Side-chain replacements in a minibinder against a HigA antidote protein

The target is the HigA family addiction module antidote protein from Oxalobacteraceae.

Target sequence: MRRMFNQPHPGSVLRAYFEGRSIAALARHIGMSRVTLQRIVNGAAGISPDMAYRLAAAFGTSPELWAGMQLQYDLHEAGKLERPVIERITA

Starting binder sequence: SEELSEEQKRELFQNRVLKRLFKKMAKSGELEEFFKEYPGAVEKAMSGPKDVKENDLFGIFLMALGSMSEENQEKFFEKYKEDIEKIKKKLQ

Backbone model:
Amino acid sequence: MRRMFNQPHPGSVLRAYFEGRSIAALARHIGMSRVTLQRIVNGAAGISPDMAYRLAAAFGTSPELWAGMQLQYDLHEAGKLERPVIERITA
Amino acid sequence: SEELSEEQKRELFQNRVLKRLFKKMAKSGELEEFFKEYPGAVEKAMSGPKDVKENDLFGIFLMALGSMSEENQEKFFEKYKEDIEKIKKKLQ
Repeated sequence: MRRMFNQPHPGSVLRAYFEGRSIAALARHIGMSRVTLQRIVNGAAGISPDMAYRLAAAFGTSPELWAGMQLQYDLHEAGKLERPVIERITA
Repeated sequence: SEELSEEQKRELFQNRVLKRLFKKMAKSGELEEFFKEYPGAVEKAMSGPKDVKENDLFGIFLMALGSMSEENQEKFFEKYKEDIEKIKKKLQ
């Protein structure tokens, strides 16, 4: 049995929603550049709030589904980075 | 390129299998039991309390399943092994 996925990227969930449709057809349907949509699906670009509303309209979801997945992914990726010590701001 | 990689082809097939399994679980009432085991899944996926639309549930299902430990994923796929094999045969 193969592992299902290594941590979902919003783009892989999006690919699951348009199963069987071409990226070009979806891009035309929602008024988005095919190149931009392809990058999102491949995980090379994020889902913007505007795109979240477009996908919600197309698939009958809430926009919060798409924006929320993207937020969780971005926070997860950002959490991997090293940062200097940042002092708590006090009154 | 317009051609899918072998990895992309496997993901597409897996997604089709999971969508059919999801629909079966929704009809049998097992989807509600799945979400009871992961009560925070909706809130995490939606980044806050919000009214969930019916079509959100598949995305939430995929996120919950993908976030499971390897052990829990194996338990899930063992539980639905027969359903998955039937679905795979129909999709060939």

All structures and binding outcomes here are computed predictions, with no laboratory measurement behind them.

1. Binder S47 hydrogen-bonds to the backbone of target G68. What happens to binding with S47->Y? Prediction: Binding decreases. The tyrosine rests against target L71, which probably does not repay the loss of the small serine's hydrogen bond.

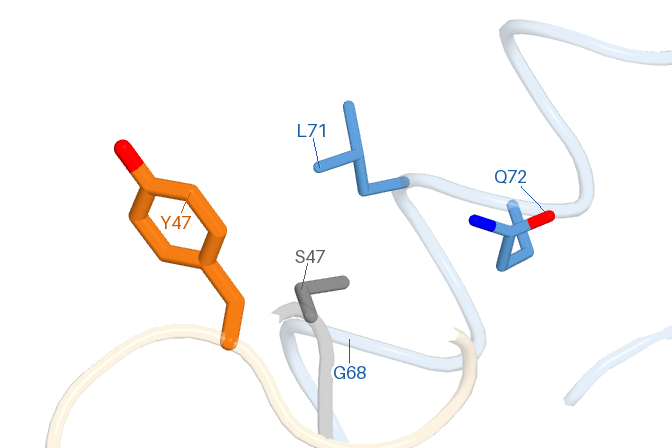
S47->Y near target G68, L71 and Q72, with the old side chain gray, the new one orange and target residues blue. Only one of the repeated predictions is pictured each time, with dashes for its possible hydrogen bonds; the discussion ignores those that don't recur across predictions.

2. Binder L12 touches target E19, M46 touches target E64 and L65, and F58 lies against target A16 and Y17. Binder N55 hydrogen-bonds to target Y17 and F59 and touches G60 and T61. Does L12->R + M46->F + N55->S + F58->I weaken binding? Prediction: Yes, it does. Binder F46 keeps the methionine's partners, but R12 has no steady contact, S55 loses target F59 and G60, and I58 loses target A16. Thinner packing may be responsible, though no single replacement can be blamed.

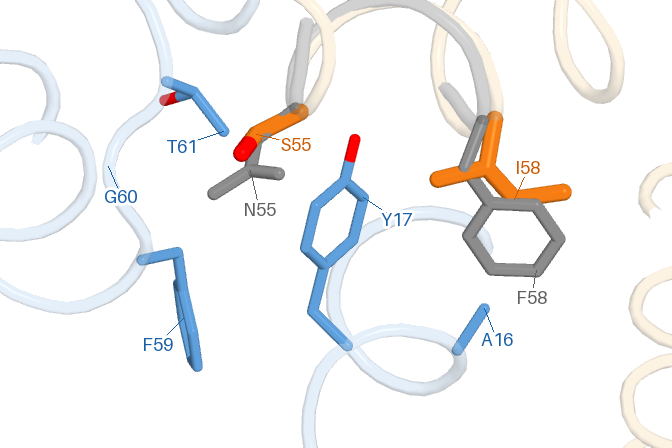
N55->S and F58->I near target A16, Y17, F59, G60 and T61.

3. Binder A45 shares a backbone hydrogen bond with target M69, and K50 forms a salt bridge with target E64. Binder N55 bonds to target Y17 and F59, and D56 to the backbone and side chain of target S62. Would A45->T + K50->L + N55->H + D56->G outcompete the baseline, still the starting binder? Prediction: No, it would plausibly lose by a wide margin. The mutant cannot be placed reliably on the target, so lost polar anchoring is only a possible explanation.

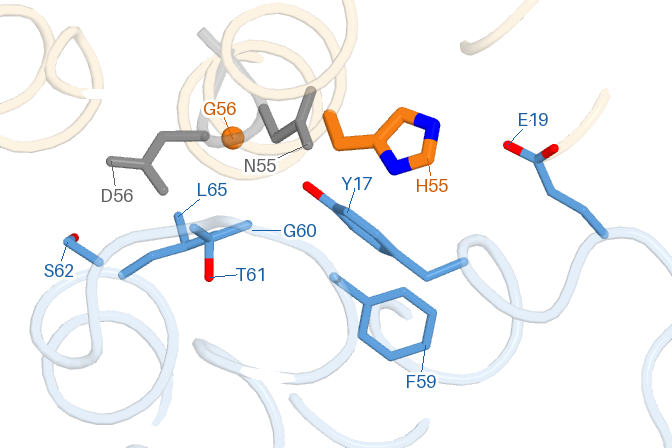
N55->H and D56->G near target Y17, F59, T61 and S62.

4. Binder R10 has no steady partner, while M46 touches target E64 and L65, K53 touches target T61 and S62, and N55 bonds to target Y17 and F59. Does R10->Q + M46->H + K53->N + N55->L compromise binding? Prediction: No, binding is intact. Binder H46 hydrogen-bonds to target S62, N53 bonds to the backbone of target G60, and L55 keeps its backbone bond to target Y17. The new bonds may offset the lost contacts.

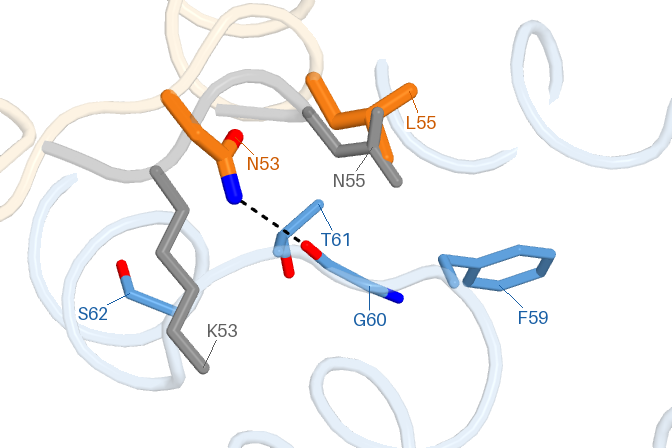
N55->L and K53->N near target F59, G60, T61 and S62.

5. Binder K19 grazes target Y17 and E19, and N55 bonds to target Y17 and F59. Binder E70 just reaches target R3, while E74 has no steady partner. Does K19->I + N55->L + E70->F + E74->L improve complementarity at the interface? Prediction: No, binding worsens greatly. No dependable bound arrangement emerges to explain this. Since mutant 4 tolerates L55, suspicion falls on exchanging the charged residues for hydrophobic ones.

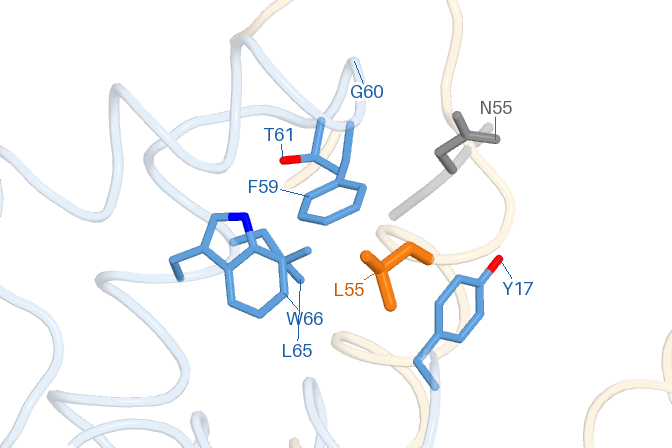
N55->L near target Y17, F59, G60 and T61.

6. Binder N55 bonds to target Y17 and F59 and rests against target G60 and T61. Would you expect N55->S alone to loosen the binder's hold? Prediction: No, the hold is about the same. Serine preserves the hydrogen bonds and the contact with target T61, suggesting that mutant 2 suffers from its other replacements.

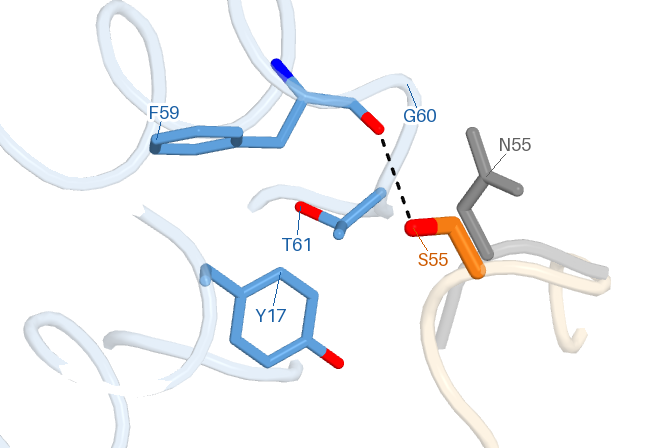
N55->S near target Y17, F59, G60 and T61.

7. Binder L4, in a loop near the N-terminus, brushes target R15. What happens to binding with L4->D? Prediction: Binding stays put. The aspartate finds no lasting partner, although binder E11 gains a hydrogen bond to target S12. The leucine apparently contributes little here.

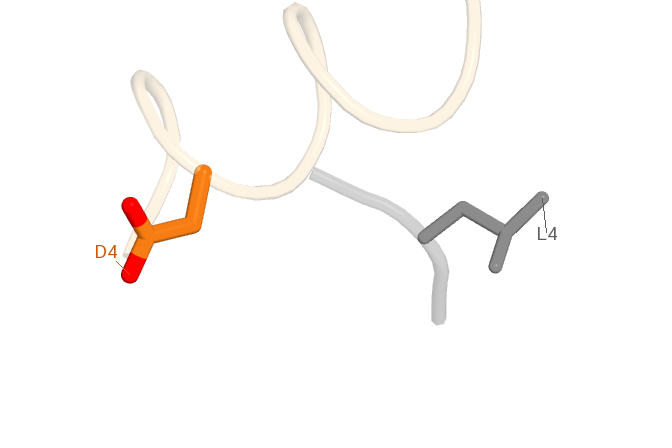
L4->D, with the old binder laid onto the new pose and no target residue close enough to draw.

8. Binder A45, in helix 3, bonds backbone to backbone with target M69. Does A45->Q weaken binding? Prediction: No, binding looks unaffected. Glutamine hydrogen-bonds to target M69 and Q72, while binder Q8 loses its bond to target N42. Gains and losses may cancel.

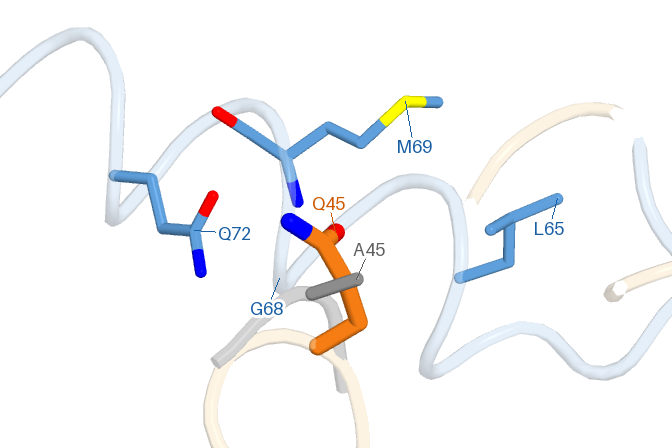
A45->Q near target L65, G68, M69 and Q72.

9. Binder Q14, in helix 1, makes no consistent target contact. Would Q14->D outcompete the baseline? Prediction: Plausibly not; they look evenly matched. Aspartate meets target M1 and M4, and binder K53 loses target S62. A charged group probably gains little from touching methionines.

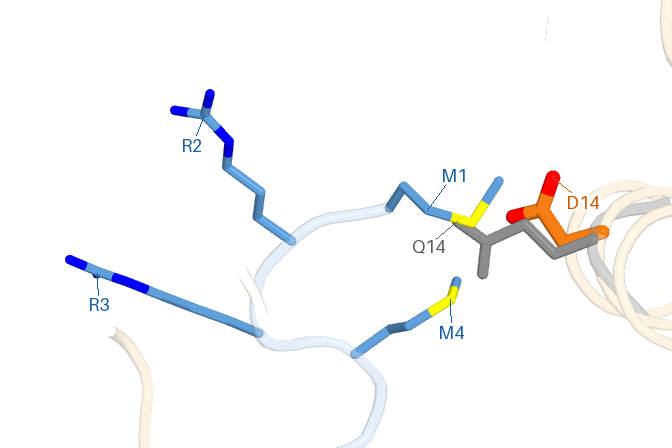
Q14->D near target M1, R2, R3 and M4.

10. Binder N55, in helix 4, engages target Y17, F59, G60 and T61. Does N55->E compromise binding? Prediction: No, binding is intact. Glutamate retains only target T61, and binder K53 switches to a salt bridge with target E64. Either that compensates or the asparagine's bonds matter little.

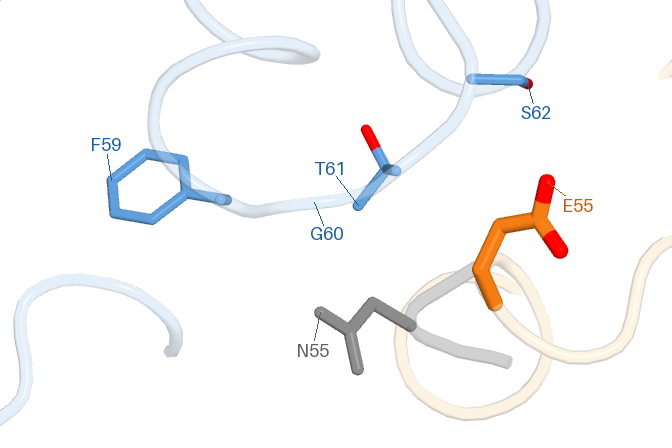
N55->E near target F59, G60, T61 and S62.

11. Binder P49 sits in a loop without a steady target partner. Does P49->I improve complementarity at the interface? Prediction: Yes, binding improves greatly, and this mutant becomes the baseline. Isoleucine takes over from binder M46 against target E64 and L65, while binder Q73 gains a bond to the backbone of target F5. The branched hydrocarbon probably fits this patch well, and removing proline may also let the loop adjust.

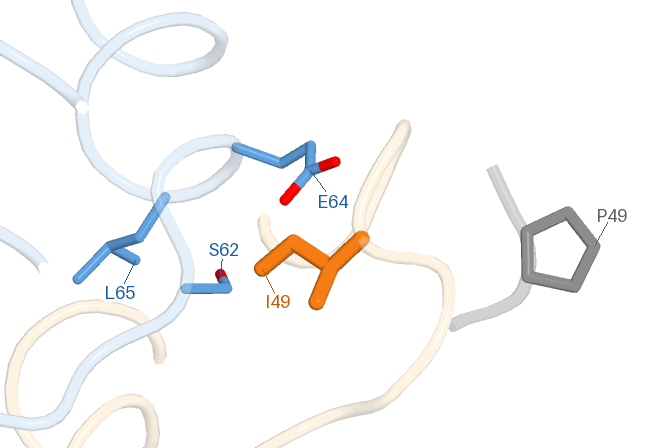
P49->I near target S62, E64 and L65, with the old binder laid onto the new pose.

12. Binder K19 now bonds to target A16 and pairs with target E19, and the binder's K44 backbone bonds to target Q72. Binder G66 skims target F5 through P8, and E70 skims target R2 and R3. Would you expect K19->Y + K44->S + G66->I + E70->Q to loosen the hold? Prediction: No, the hold is unchanged. The bonds at binder positions 19 and 44 disappear, but I66 settles against target F5, Q7 and P8 and bonds through its backbone to target R3. This may be an even trade.

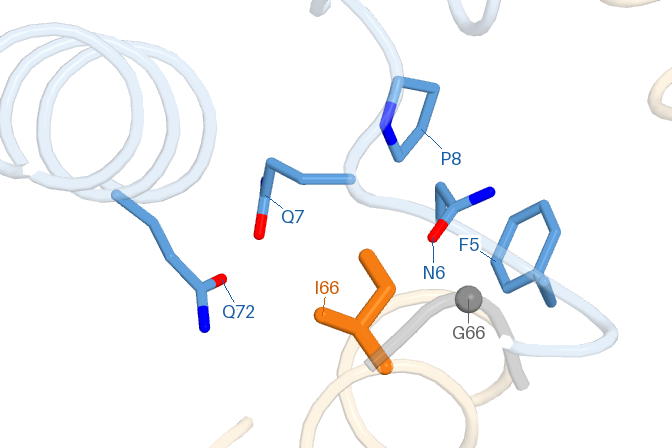
G66->I near target F5, N6, Q7 and P8.

13. Binder D56, in helix 4, touches target T61 and hydrogen-bonds to the backbone and side chain of target S62. What happens to binding with D56->N? Prediction: Binding decreases sharply. Asparagine keeps those bonds, so the local contacts do not explain the drop. Elsewhere, binder R16 and R20 lose salt bridges to target E19, and binder L62 loses target V13. A charged carboxylate may accept hydrogen bonds from target S62 more strongly than a neutral amide does.

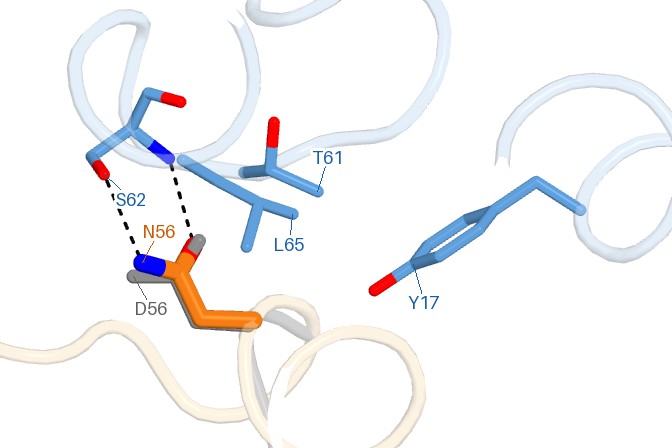
D56->N near target Y17, T61, S62 and L65.

14. Binder Q8, in helix 1, hydrogen-bonds to target N42. Does Q8->R weaken binding? Prediction: No, it strengthens it, and R8 joins I49 in the baseline. Arginine lies against target H9 and N42 and bonds to the latter's backbone. Its longer reach plausibly lets it combine packing with hydrogen bonding.

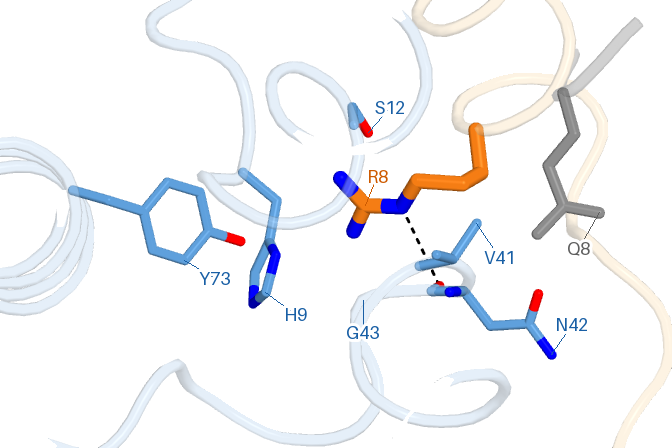
Q8->R near target H9, S12, V41 and N42.

15. Binder R8 engages target H9 and N42, and N15 bonds to the backbone of target S12. Binder L62 touches target V13, and S67 grazes target R3, Q7 and Q72. Would R8->Q + N15->V + L62->V + S67->N outcompete the baseline? Prediction: Yes, plausibly it would, and the whole set is carried forward. Binder V15 meets target P8 and S12, V62 meets target F5 and P8, and N67 bonds to target Q72. The restored binder Q8 bonds to target S12 and V41. Compact hydrophobic packing around target P8 may help, but the individual effects cannot be separated.

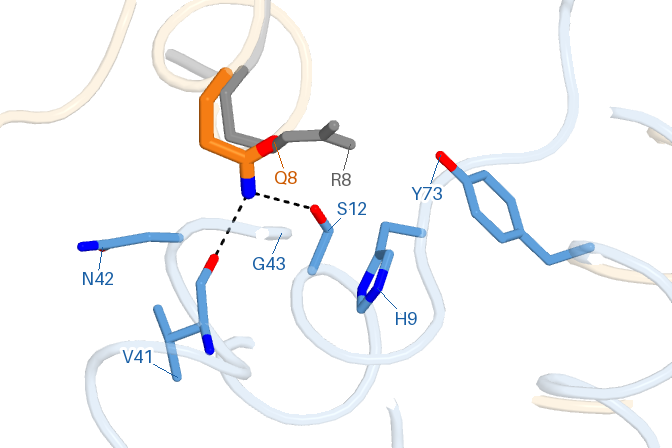
R8->Q near target H9, S12, V41 and N42.

16. Binder A45 now only brushes target Q72. Does A45->Y compromise binding? Prediction: Yes, binding is compromised. Tyrosine leans on target Q72, while binder M63 loses its backbone bond to that residue and binder D56 loses target L65. The rigid ring may crowd a spot that accommodates flexible glutamine in mutant 8.

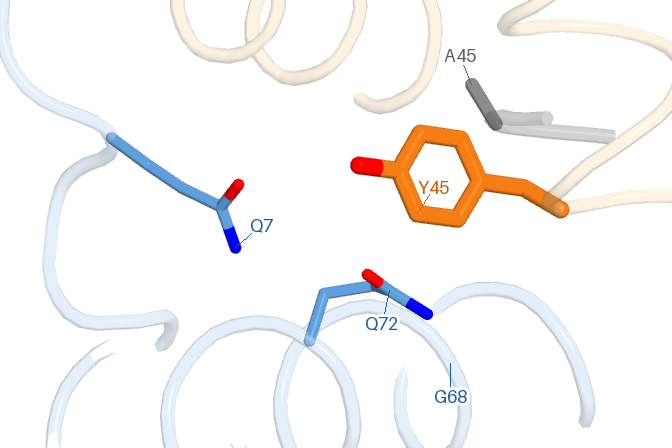
A45->Y near target Q7, G68 and Q72.

17. Binder K53, in a loop, rests on target T61. Does K53->N improve complementarity at the interface? Prediction: No, binding is unchanged. Asparagine bonds to the backbone of target G60, as in mutant 4, apparently exchanging one modest contact for another.

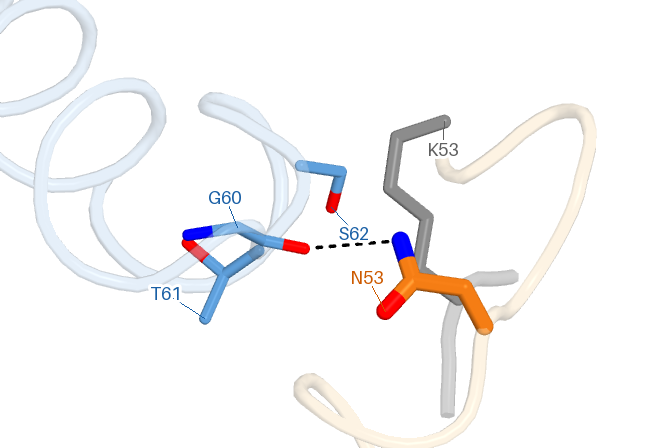
K53->N near target G60, T61 and S62.

18. Binder G59, in helix 4, hydrogen-bonds through its backbone to target Y17. Would you expect G59->W to loosen the hold? Prediction: Yes, it loosens greatly. Tryptophan contacts target V13, L14, Y17, L65, W66 and M69, but binder Q8 loses target S12 and V41, and binder I49 loses target E64. Despite its extensive contacts, the ring probably disturbs the close fit that glycine allows.

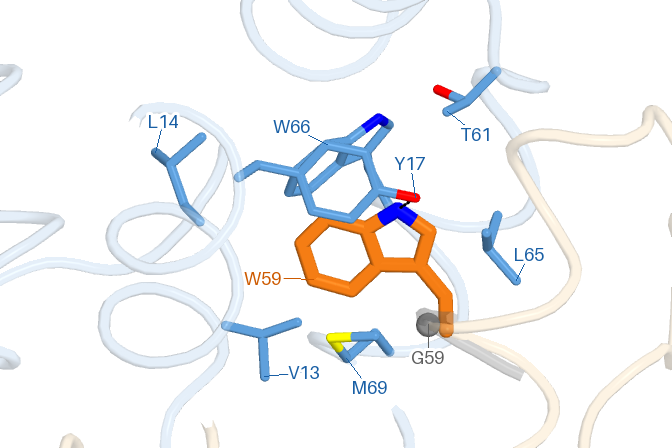
G59->W near target V13, L14, Y17, L65, W66 and M69.

19. Binder Q8 bonds to target S12 and V41, and R16 forms a salt bridge with target E19. Binder D51 has no steady partner, while F58 covers target V13, A16 and Y17. What happens to binding with Q8->D + R16->E + D51->E + F58->Q? Prediction: Binding decreases. Binder D8 disengages, E16 loses the salt bridge, E51 stays unpartnered and Q58 retains only target Y17. Lost hydrogen bonds, reduced hydrophobic cover and repulsion from target E19 could each contribute.

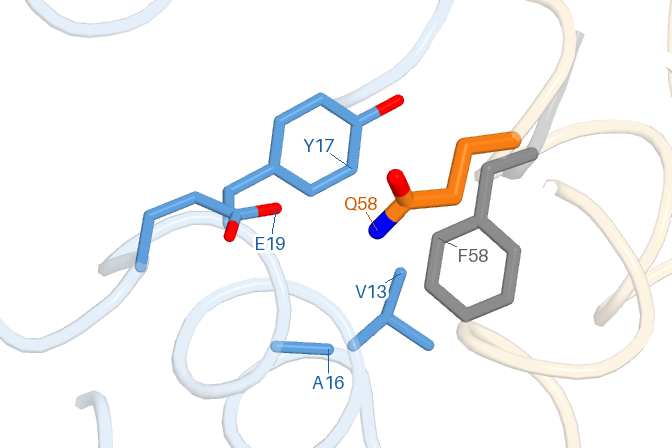
F58->Q near target V13, A16, Y17 and E19.

The best design is mutant 15, which is predicted to bind far better than the start and has a confidently modelled interface. It carries P49->I + N15->V + L62->V + S67->N, with position 8 back at glutamine.

Final binder sequence: SEELSEEQKRELFQVRVLKRLFKKMAKSGELEEFFKEYPGAVEKAMSGIKDVKENDLFGIFVMALGNMSEENQEKFFEKYKEDIEKIKKKLQ

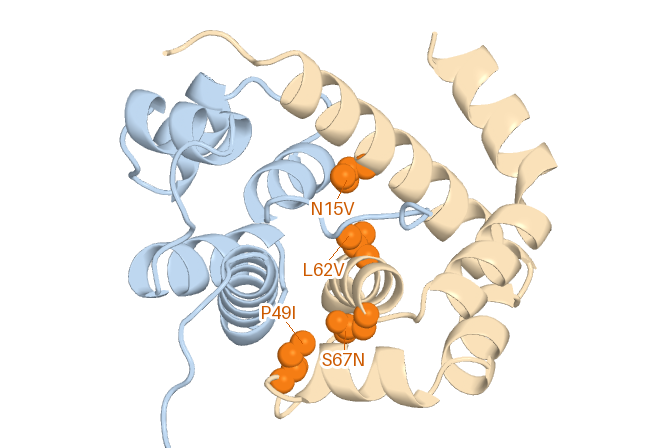
The whole final complex, with the target pale blue, the binder pale orange and side chains that differ from the start as orange spheres.

The predictions favor a binder whose helix 4 sits close to the target, with aspartate at 56 to hydrogen-bond to target S62 and glycine at 59 beside target Y17. They also strongly favor isoleucine over proline at binder position 49, against target E64 and L65. Single replacements support each of these choices.

Evidence from combined replacements is less certain. It favors an aromatic binder F58 over target V13, A16 and Y17, compact valines at binder positions 15 and 62 around target P8, an amide at 67 for target Q72, and a positive charge at 16 facing target E19. Binder position 8 appears to suit a long hydrogen-bond donor, arginine or glutamine, near target N42. Binder positions 53 and 55 tolerate variation.

On the binder, the predictions argue against neutralizing D56, putting tryptophan at 59 or tyrosine at 45 or 47, and making K19, E70 and E74 hydrophobic together. Added contacts appear to help only when they leave the surrounding fit intact.